The starting design is a 70-residue helical minibinder set against an unannotated protein from Actinomycetota, or possibly one domain of it. All structures and binding effects described here are computed, not measured.

Target: MLKGRRMAFDYGDARIGIAISDMDGLLAVPLATVKNVLETRENELRALVAEYSPIHLYVGRPLHLSGKEGESSAKAQAFSELLKDITGIPVSLIDERLSTVSAARALKEAGRTAKQARKVIDEAAAVEILEMALNAEKAKR

Starting design: SKEELIRELEILMEIMEEYKDQVSPDLKEIAEIFLKASKEALEVGDEELLRRFIKEAKKIVKVMMEEISQ

Backbone model:
Amino acid sequence: MLKGRRMAFDYGDARIGIAISDMDGLLAVPLATVKNVLETRENELRALVAEYSPIHLYVGRPLHLSGKEGESSAKAQAFSELLKDITGIPVSLIDERLSTVSAARALKEAGRTAKQARKVIDEAAAVEILEMALNAEKAKR
Amino acid sequence: SKEELIRELEILMEIMEEYKDQVSPDLKEIAEIFLKASKEALEVGDEELLRRFIKEAKKIVKVMMEEISQ
């Protein structure tokens, strides 16, 4: 694998969960949550990316179902394009269909732990996305 | 139980704190980022979130110990 950090993003309407890797891509850890507020998110994302200088960015893409889930996939695509524009770093989408990310998030969004736990849940979801991306890199053929 | 999961995560965090100065700067930074997030998870996490953090903590500790033993 190429040496350098990777970042992954769990895009949500209210919050964006973020995870980061080590330089060798062996580990994925929860890093931060950014509020999805148009006036401030670009500066926060740019600053965070500049601080860690990742070589590749990953955005989770939710399941492809008609209706609201299709809208979520389009939002993830648009967010990936924004990240590329503001950072200049390659961005890839990670298909979440077989991951635990969507199930964990759905359960927590409905539960009583929605308060401060949402930040941590979003970051944990980003870790799962990053682990999938790192595993895909290691499985290069 | 939740109390057992909290104790397990706390033990893993103590191991990270003990050995983080013996690993490369990159791995130390990763451990510190994880420790910050873990403190929040201990305050607000349910059992499922705690199990996810324990899983990640075990991976980090394993990589730290492998680096130290080189």
């Amino acid at each position: 694998m190429l040496k350098g950090r990777r970042m992954a993003f769990d895009y949500g309407d209210a919050r964006i969960g973020i995870a980061i890797s080590d330089m060798d891509g062996l580990l994925a850890v929860p890093l931060a949550t950014v509020k999805n507020v148009l006036e401030t998110r670009e500066n926060e994302l740019r600053a965070l990316v500049a601080e860690y200088s990742p070589i590749h960015l990953y955005v989770g893409r939710p399941l492809h179902l008609s209706g609201k889930e299709g809208e979520s996939s389009a939002k993830a695509q648009a967010f990936s394009e924004l990240l590329k524009d503001i950072t200049g770093i390659p961005v890839s989408l990670i298909d979440e269909r077989l991951s635990t990310v969507s199930a964990a998030r759905a359960l927590k969004e409905a539960g009583r732990t929605a308060k401060q736990a949402r930040k941590v849940i979003d970051e944990a979801a980003a870790v799962e996305i990053l682990e999938m991306a790192l595993n895909a890199e290691k499985a290069k053929r | 139980s939740k109390e057992e999961l909290i104790r397990e995560l706390e033990i893993l965090m103590e191991i990270m704190e003990e050995y983080k100065d013996q690993v490369s700067p990159d791995l130390k930074e990763i451990a510190e980022i994880f420790l910050k997030a873990s403190k929040e998870a201990l305050e607000v996490g349910d059992e499922e979130l705690l199990r996810r953090f324990i899983k990640e903590a075990k991976k980090i500790v394993k990589v730290m110990m492998e680096e130290i033993s080189q």

The binder's second and third helices form the interface. Its Ile30, Ile33, Phe34, Ala37, Phe53 and Ile60 cover a hydrophobic target strand, Leu27 to Leu31, while its Val44 and Leu49 meet the target helix around Val120. Salt bridges reach target Arg5, Lys119, Glu128 and Glu131. Each step swaps binder residues in the template, the best design so far.

Step 1 is Glu29→Ile, at a second-helix glutamate that pairs with target Arg5. In this binder, the swap is a predicted improvement for binding, and it enters the template. Ile29 only grazes Arg5, but binder Glu40 now meets target Val120, and binder Asp46 pairs with target Arg112. The benefit may therefore be indirect.

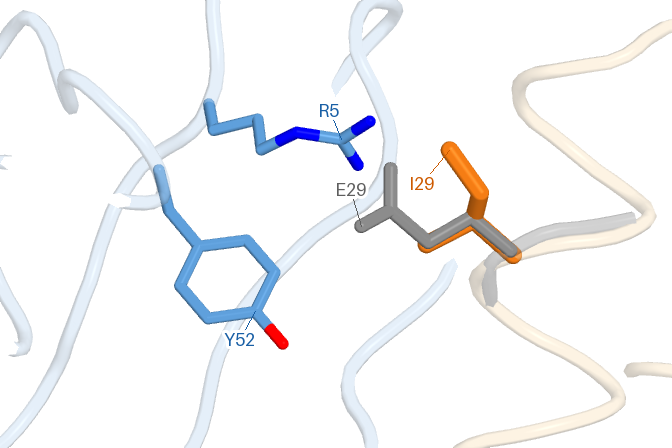
Glu29→Ile, with the old side chain gray, the new one orange, and target Arg5 and Tyr52 blue. These views use one predicted model apiece and draw its polar contacts as dashes; only those that persist from model to model count as bonds in the text.

Step 2 combines Asp26→Tyr and Phe53→Lys. Asp26 pairs with target Arg5 and hydrogen-bonds to the Met23 backbone; Phe53 rests on target Pro30 and Val120. There is reason to expect much weaker binding, and the template stands. The variant cannot be placed reliably. Losing a polar anchor or burying a charge could each be responsible.

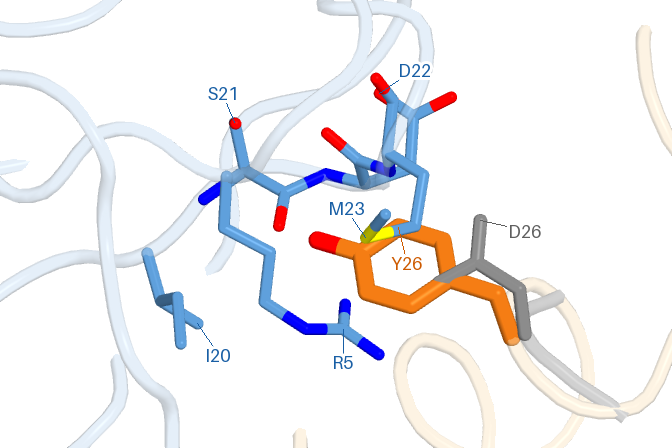
Asp26→Tyr, laid onto the template's pose, near target Arg5, Asp22 and Met23.

Step 3, Lys55→Glu, reverses a third-helix charge that has no lasting target contact in the template. It is predicted to leave the binder about equally potent and is not kept. Glu55 finds no steady partner either, which probably explains the tolerance.

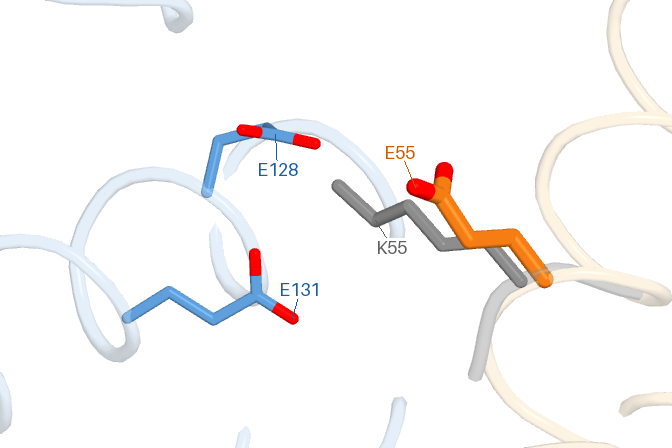
Lys55→Glu near target Glu128 and Glu131.

Step 4 pairs Glu40→Met with Lys59→Tyr. Glu40 touches target Val120 near Glu123, and Lys59 forms a salt bridge with target Glu131. The prediction is a much worse binder, so neither stays. Met40 meets target Gln116 and Val120, and Tyr59 meets target Leu27. The bridges to Glu131 and Arg112 vanish, but the contacts do not clearly explain so large a loss.

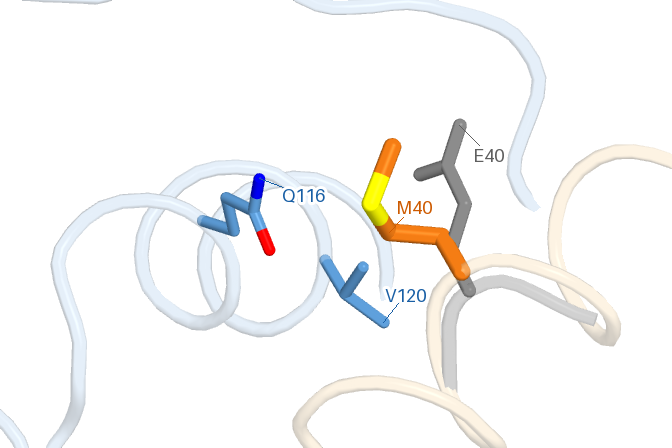
Glu40→Met beside target Gln116 and Val120.

Step 5 makes Glu40→Lys and Glu48→Ala, at residues touching target Val120 and Leu107 respectively. Computed affinity falls sharply, and both are discarded. Lys40 still reaches Val120, whereas Ala48 hardly reaches Leu107. Lost packing or a positive charge near target Lys119 might contribute.

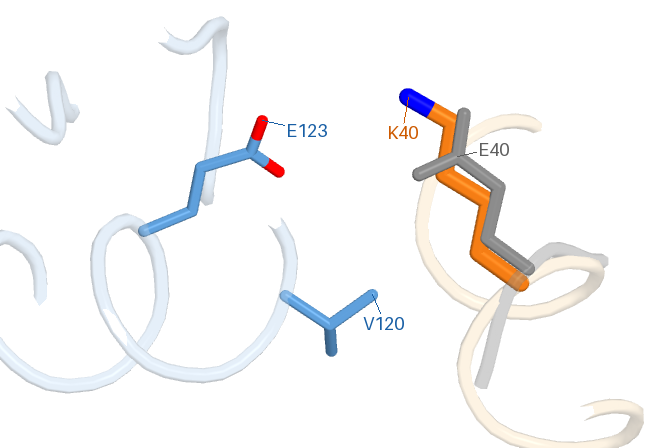
Glu40→Lys beside target Val120 and Glu123.

Step 6 tries Ile30→Trp with Lys55→Asn. Ile30 sits against target Asp22, Leu27 and Val29, while Lys55 has no regular partner. Together they are a large predicted setback and are dropped. No dependable pose emerges. Since position 55 tolerates glutamate, the likelier cause is a tryptophan too bulky for its site.

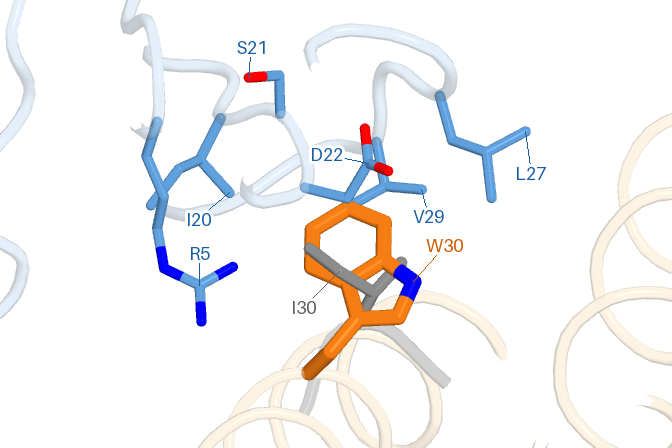
Ile30→Trp among target Asp22, Leu27 and Val29.

Step 7 brings Glu56→Ile and Val63→Arg to the third helix. Glu56 lies near the like-charged target Glu131, and Val63 touches target Leu27. Stronger binding is expected, and both join the template. Ile56 contacts target Val127, and Arg63 spans target Leu26 and Leu27, though binder Ile30 and Ile60 lose touch with Leu27. Trading charge repulsion for hydrophobic packing plausibly helps, but neither swap is tested alone.

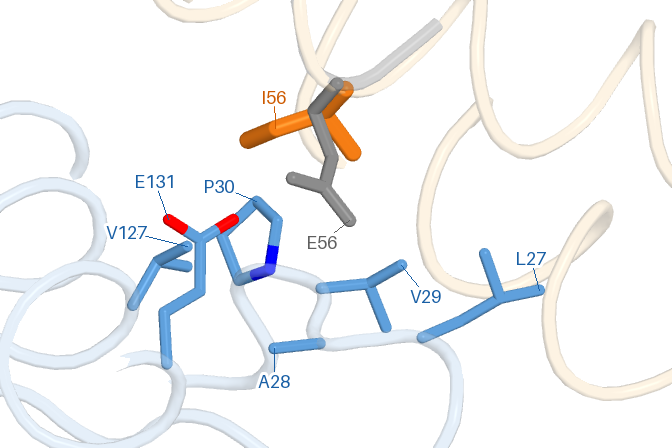
Glu56→Ile near target Val127 and Glu131.

Step 8 makes Leu49→Met and Arg63→Thr. Leu49 lies on target Val120 and Ile121, and Arg63 on target Leu26 and Leu27. Modelled potency is about equal, so the template stands. Met49 adds target Ala124 while Thr63 gives up Leu26, changes that may be minor or may cancel.

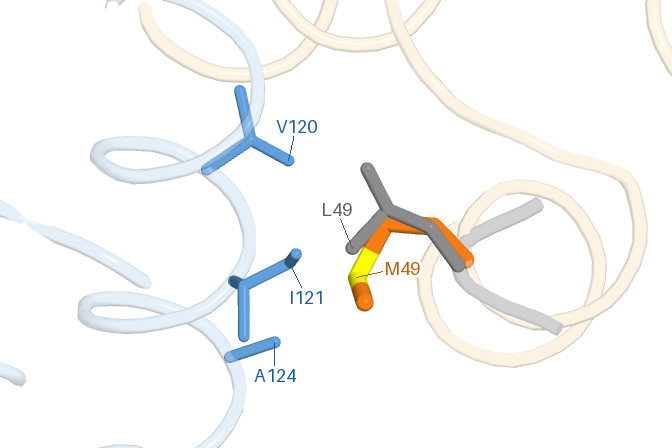
Leu49→Met against target Val120, Ile121 and Ala124.

Step 9, Lys59→Ala, trims the side chain paired with target Glu131. The prediction reads as a neutral change, and the lysine stays. Ala59 merely brushes target Leu27, suggesting that the salt bridge adds little, as is common where water competes for charges.

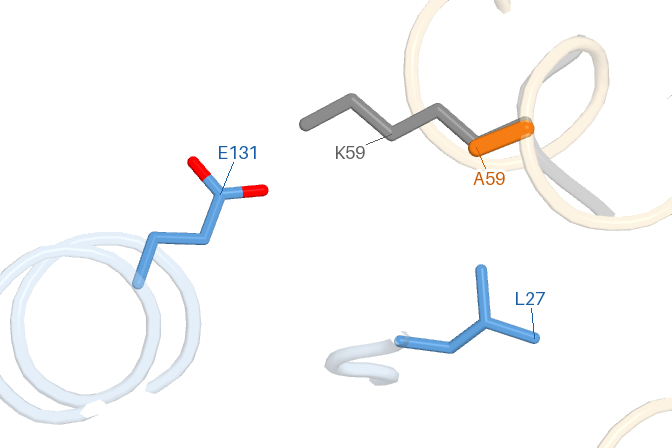
Lys59→Ala near target Leu27 and Glu131.

Step 10 couples Ile30→Asn with Val44→Leu. Ile30 touches target Asp22 and Val29, and Val44 touches target Ala117. Predicted affinity falls, and neither is kept. Asn30 hydrogen-bonds to target Arg5 but leaves Val29, while Leu44 adds target Ile121. The new bond may not repay the lost hydrophobic contact, though the leucine could share the blame.

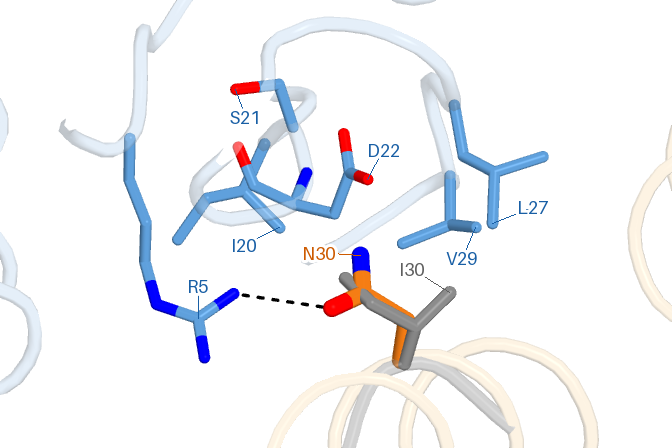
Ile30→Asn among target Arg5, Asp22 and Val29.

Step 11 tries Glu40→Ile and Arg63→Glu. Glu40 currently pairs with target Lys119 and touches Val120; Arg63 covers target Leu26 and Leu27. The pair is computed to be neutral for binding and is not adopted. Ile40 meets target Gln116 and Val120, and Glu63 retains Leu27. An acid at position 40 thus appears dispensable.

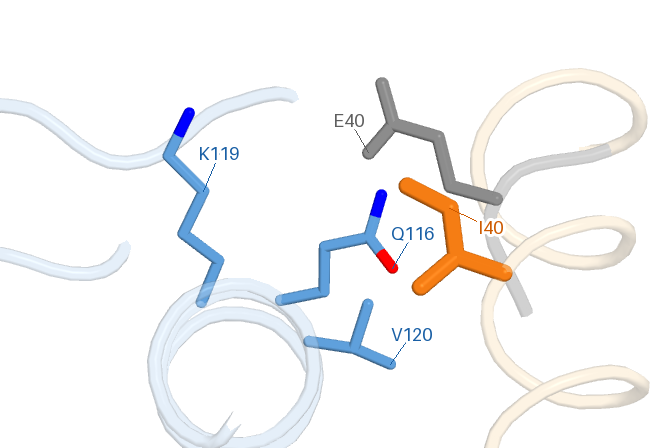
Glu40→Ile beside target Gln116, Lys119 and Val120.

Step 12 combines Glu40→Asp with Arg52→Ile. Glu40 sits by target Lys119, Val120 and Glu123, while Arg52 touches target Ala104 and pairs with Glu128. There is reason to expect stronger binding, and both enter the template. Asp40 keeps only Val120, and Ile52 covers target Ala103 and Ala104. Two salt bridges go, so better nonpolar packing, less repulsion from Glu123, or both may outweigh them.

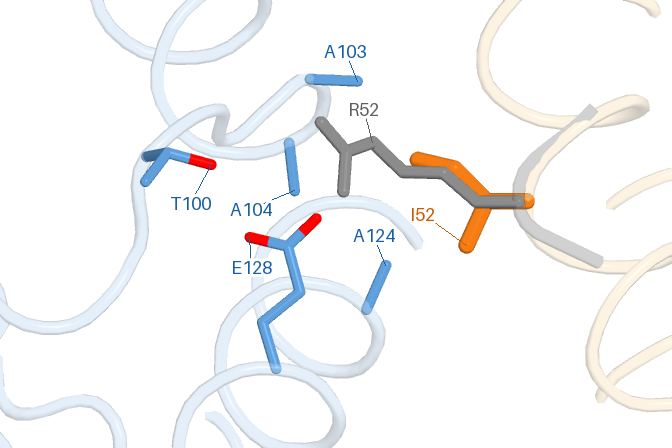
Arg52→Ile near target Ala103, Ala104 and Glu128.

Step 13 makes Leu49→Asn and Ile56→Val. Leu49 nestles among target Leu107, Val120 and Ile121, and Ile56 meets target Val127. The swaps are predicted to make the binder less potent and are set aside. Asn49 loses Leu107, and Val56 exchanges Val127 for target Val29. Both plausibly thin the hydrophobic cover over the target's helices.

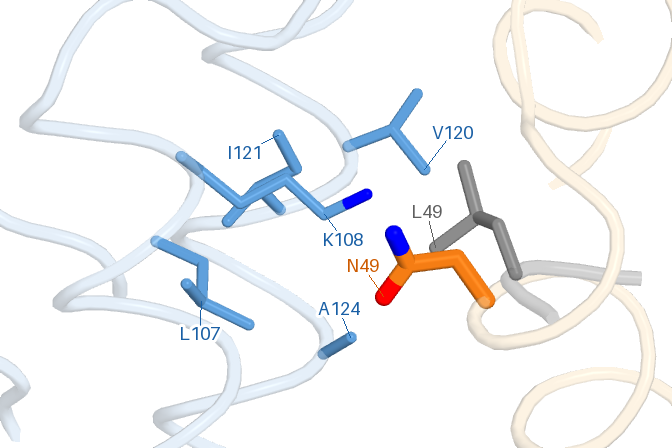
Leu49→Asn among target Leu107, Val120 and Ile121.

Step 14 introduces Ile56→Met, at the contact with target Val127, and Arg63→His, over target Leu26 and Leu27. The modelled change is neutral, leaving the template as it is. Those contacts all persist, and Met56 reaches target Pro30 as binder Phe34 loses it. The replacements seem to do much the same job.

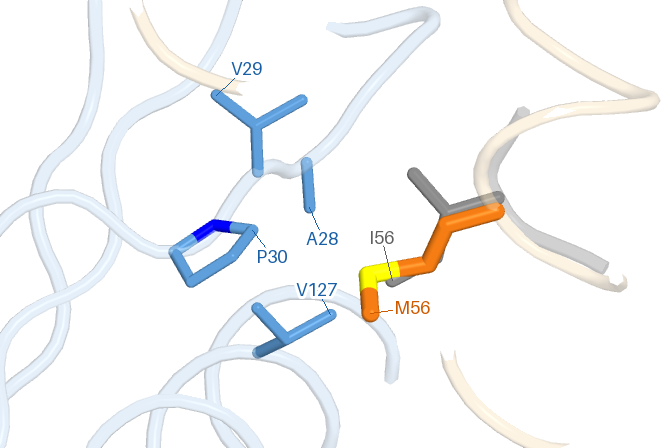
Ile56→Met near target Pro30 and Val127.

Step 15 pairs Asp26→Glu with Ile33→Phe. Asp26 engages target Arg5, Asp22 and Met23, and Ile33 contacts target Ile20, Val29, Leu31 and Tyr52. Computed affinity falls steeply, and both are rejected. The new residues keep the same partners, so their contacts do not explain it. Added bulk may shift the binder, since its Phe34 loses target Pro30 and its Ile52 loses target Ala103.

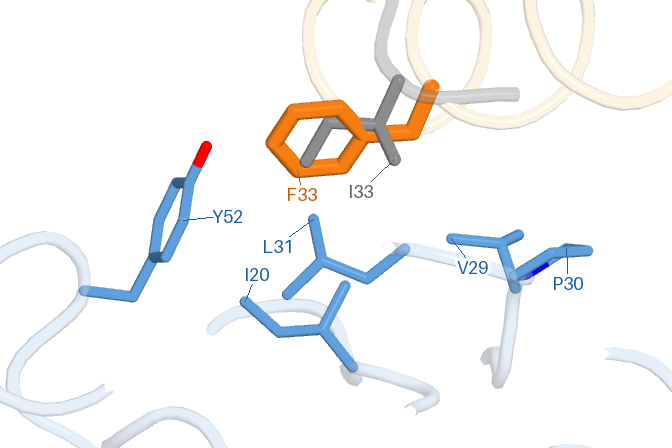
Ile33→Phe among target Ile20, Val29, Leu31 and Tyr52.

Step 16 makes Asp26→Ser, at the link to target Arg5 and Met23, and Leu49→Lys, amid target Leu107, Val120 and Ile121. This is a severe predicted setback, and the template stands. The variant has no trustworthy placement. Serine cannot form the salt bridge and lysine brings charge into a nonpolar patch; either might be the cause.

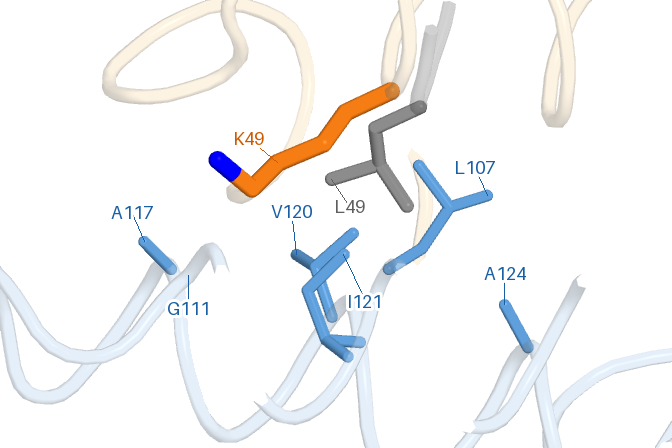
Leu49→Lys among target Leu107, Val120 and Ile121.

Step 17 tries Leu49→Ile and Arg63→Gln. Leu49 occupies that same patch, and Arg63 lies across target Leu26 and Leu27. Binding is expected to be neither stronger nor weaker, and the pair is not kept. Ile49 touches target Ala117 and Ile121, and Gln63 retains Leu27. Hydrophobic character seems to matter more than exact shape at position 49.

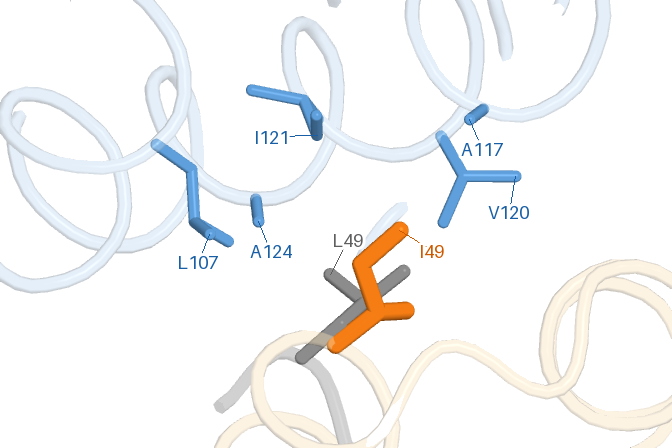
Leu49→Ile near target Leu107, Ala117 and Ile121.

The best design is the template from step 12, carrying Glu29→Ile, Glu40→Asp, Arg52→Ile, Glu56→Ile and Val63→Arg. It is predicted to bind far better than the start, with a confidently modelled interface.

Final design: SKEELIRELEILMEIMEEYKDQVSPDLKIIAEIFLKASKDALEVGDEELLRIFIKIAKKIVKRMMEEISQ

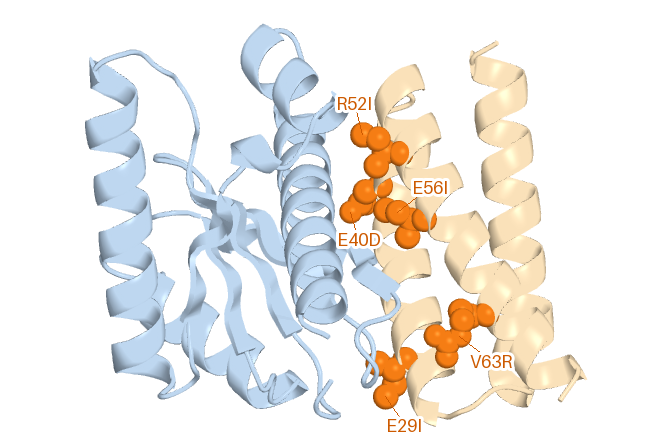
The final complex, with the target pale blue, the binder pale orange, and side chains that differ from the start as orange spheres.

The predictions favor a broad hydrophobic face with a polar anchor, although most swaps come in pairs, so individual roles are inferred. Binder Ile30, Ile33, Phe34, Ala37, Phe53 and Ile60 cover the target strand around Val29 and Pro30, while binder Asp26 holds target Arg5 and the Met23 backbone. Against the target's helices, the favored binder residues are leucine, isoleucine or methionine at 49, isoleucine at 52, and isoleucine or methionine at 56. Isoleucine is preferred to glutamate at binder position 29.

Binder position 40 accepts aspartate, glutamate or isoleucine, position 63 takes varied side chains, and the lysines at 55 and 59 appear dispensable. The predictions argue against replacing Asp26, enlarging Ile30 or Ile33, or putting polar or charged residues at 30, 49 or 53. They also disfavor Met40 with Tyr59, and Lys40 with Ala48.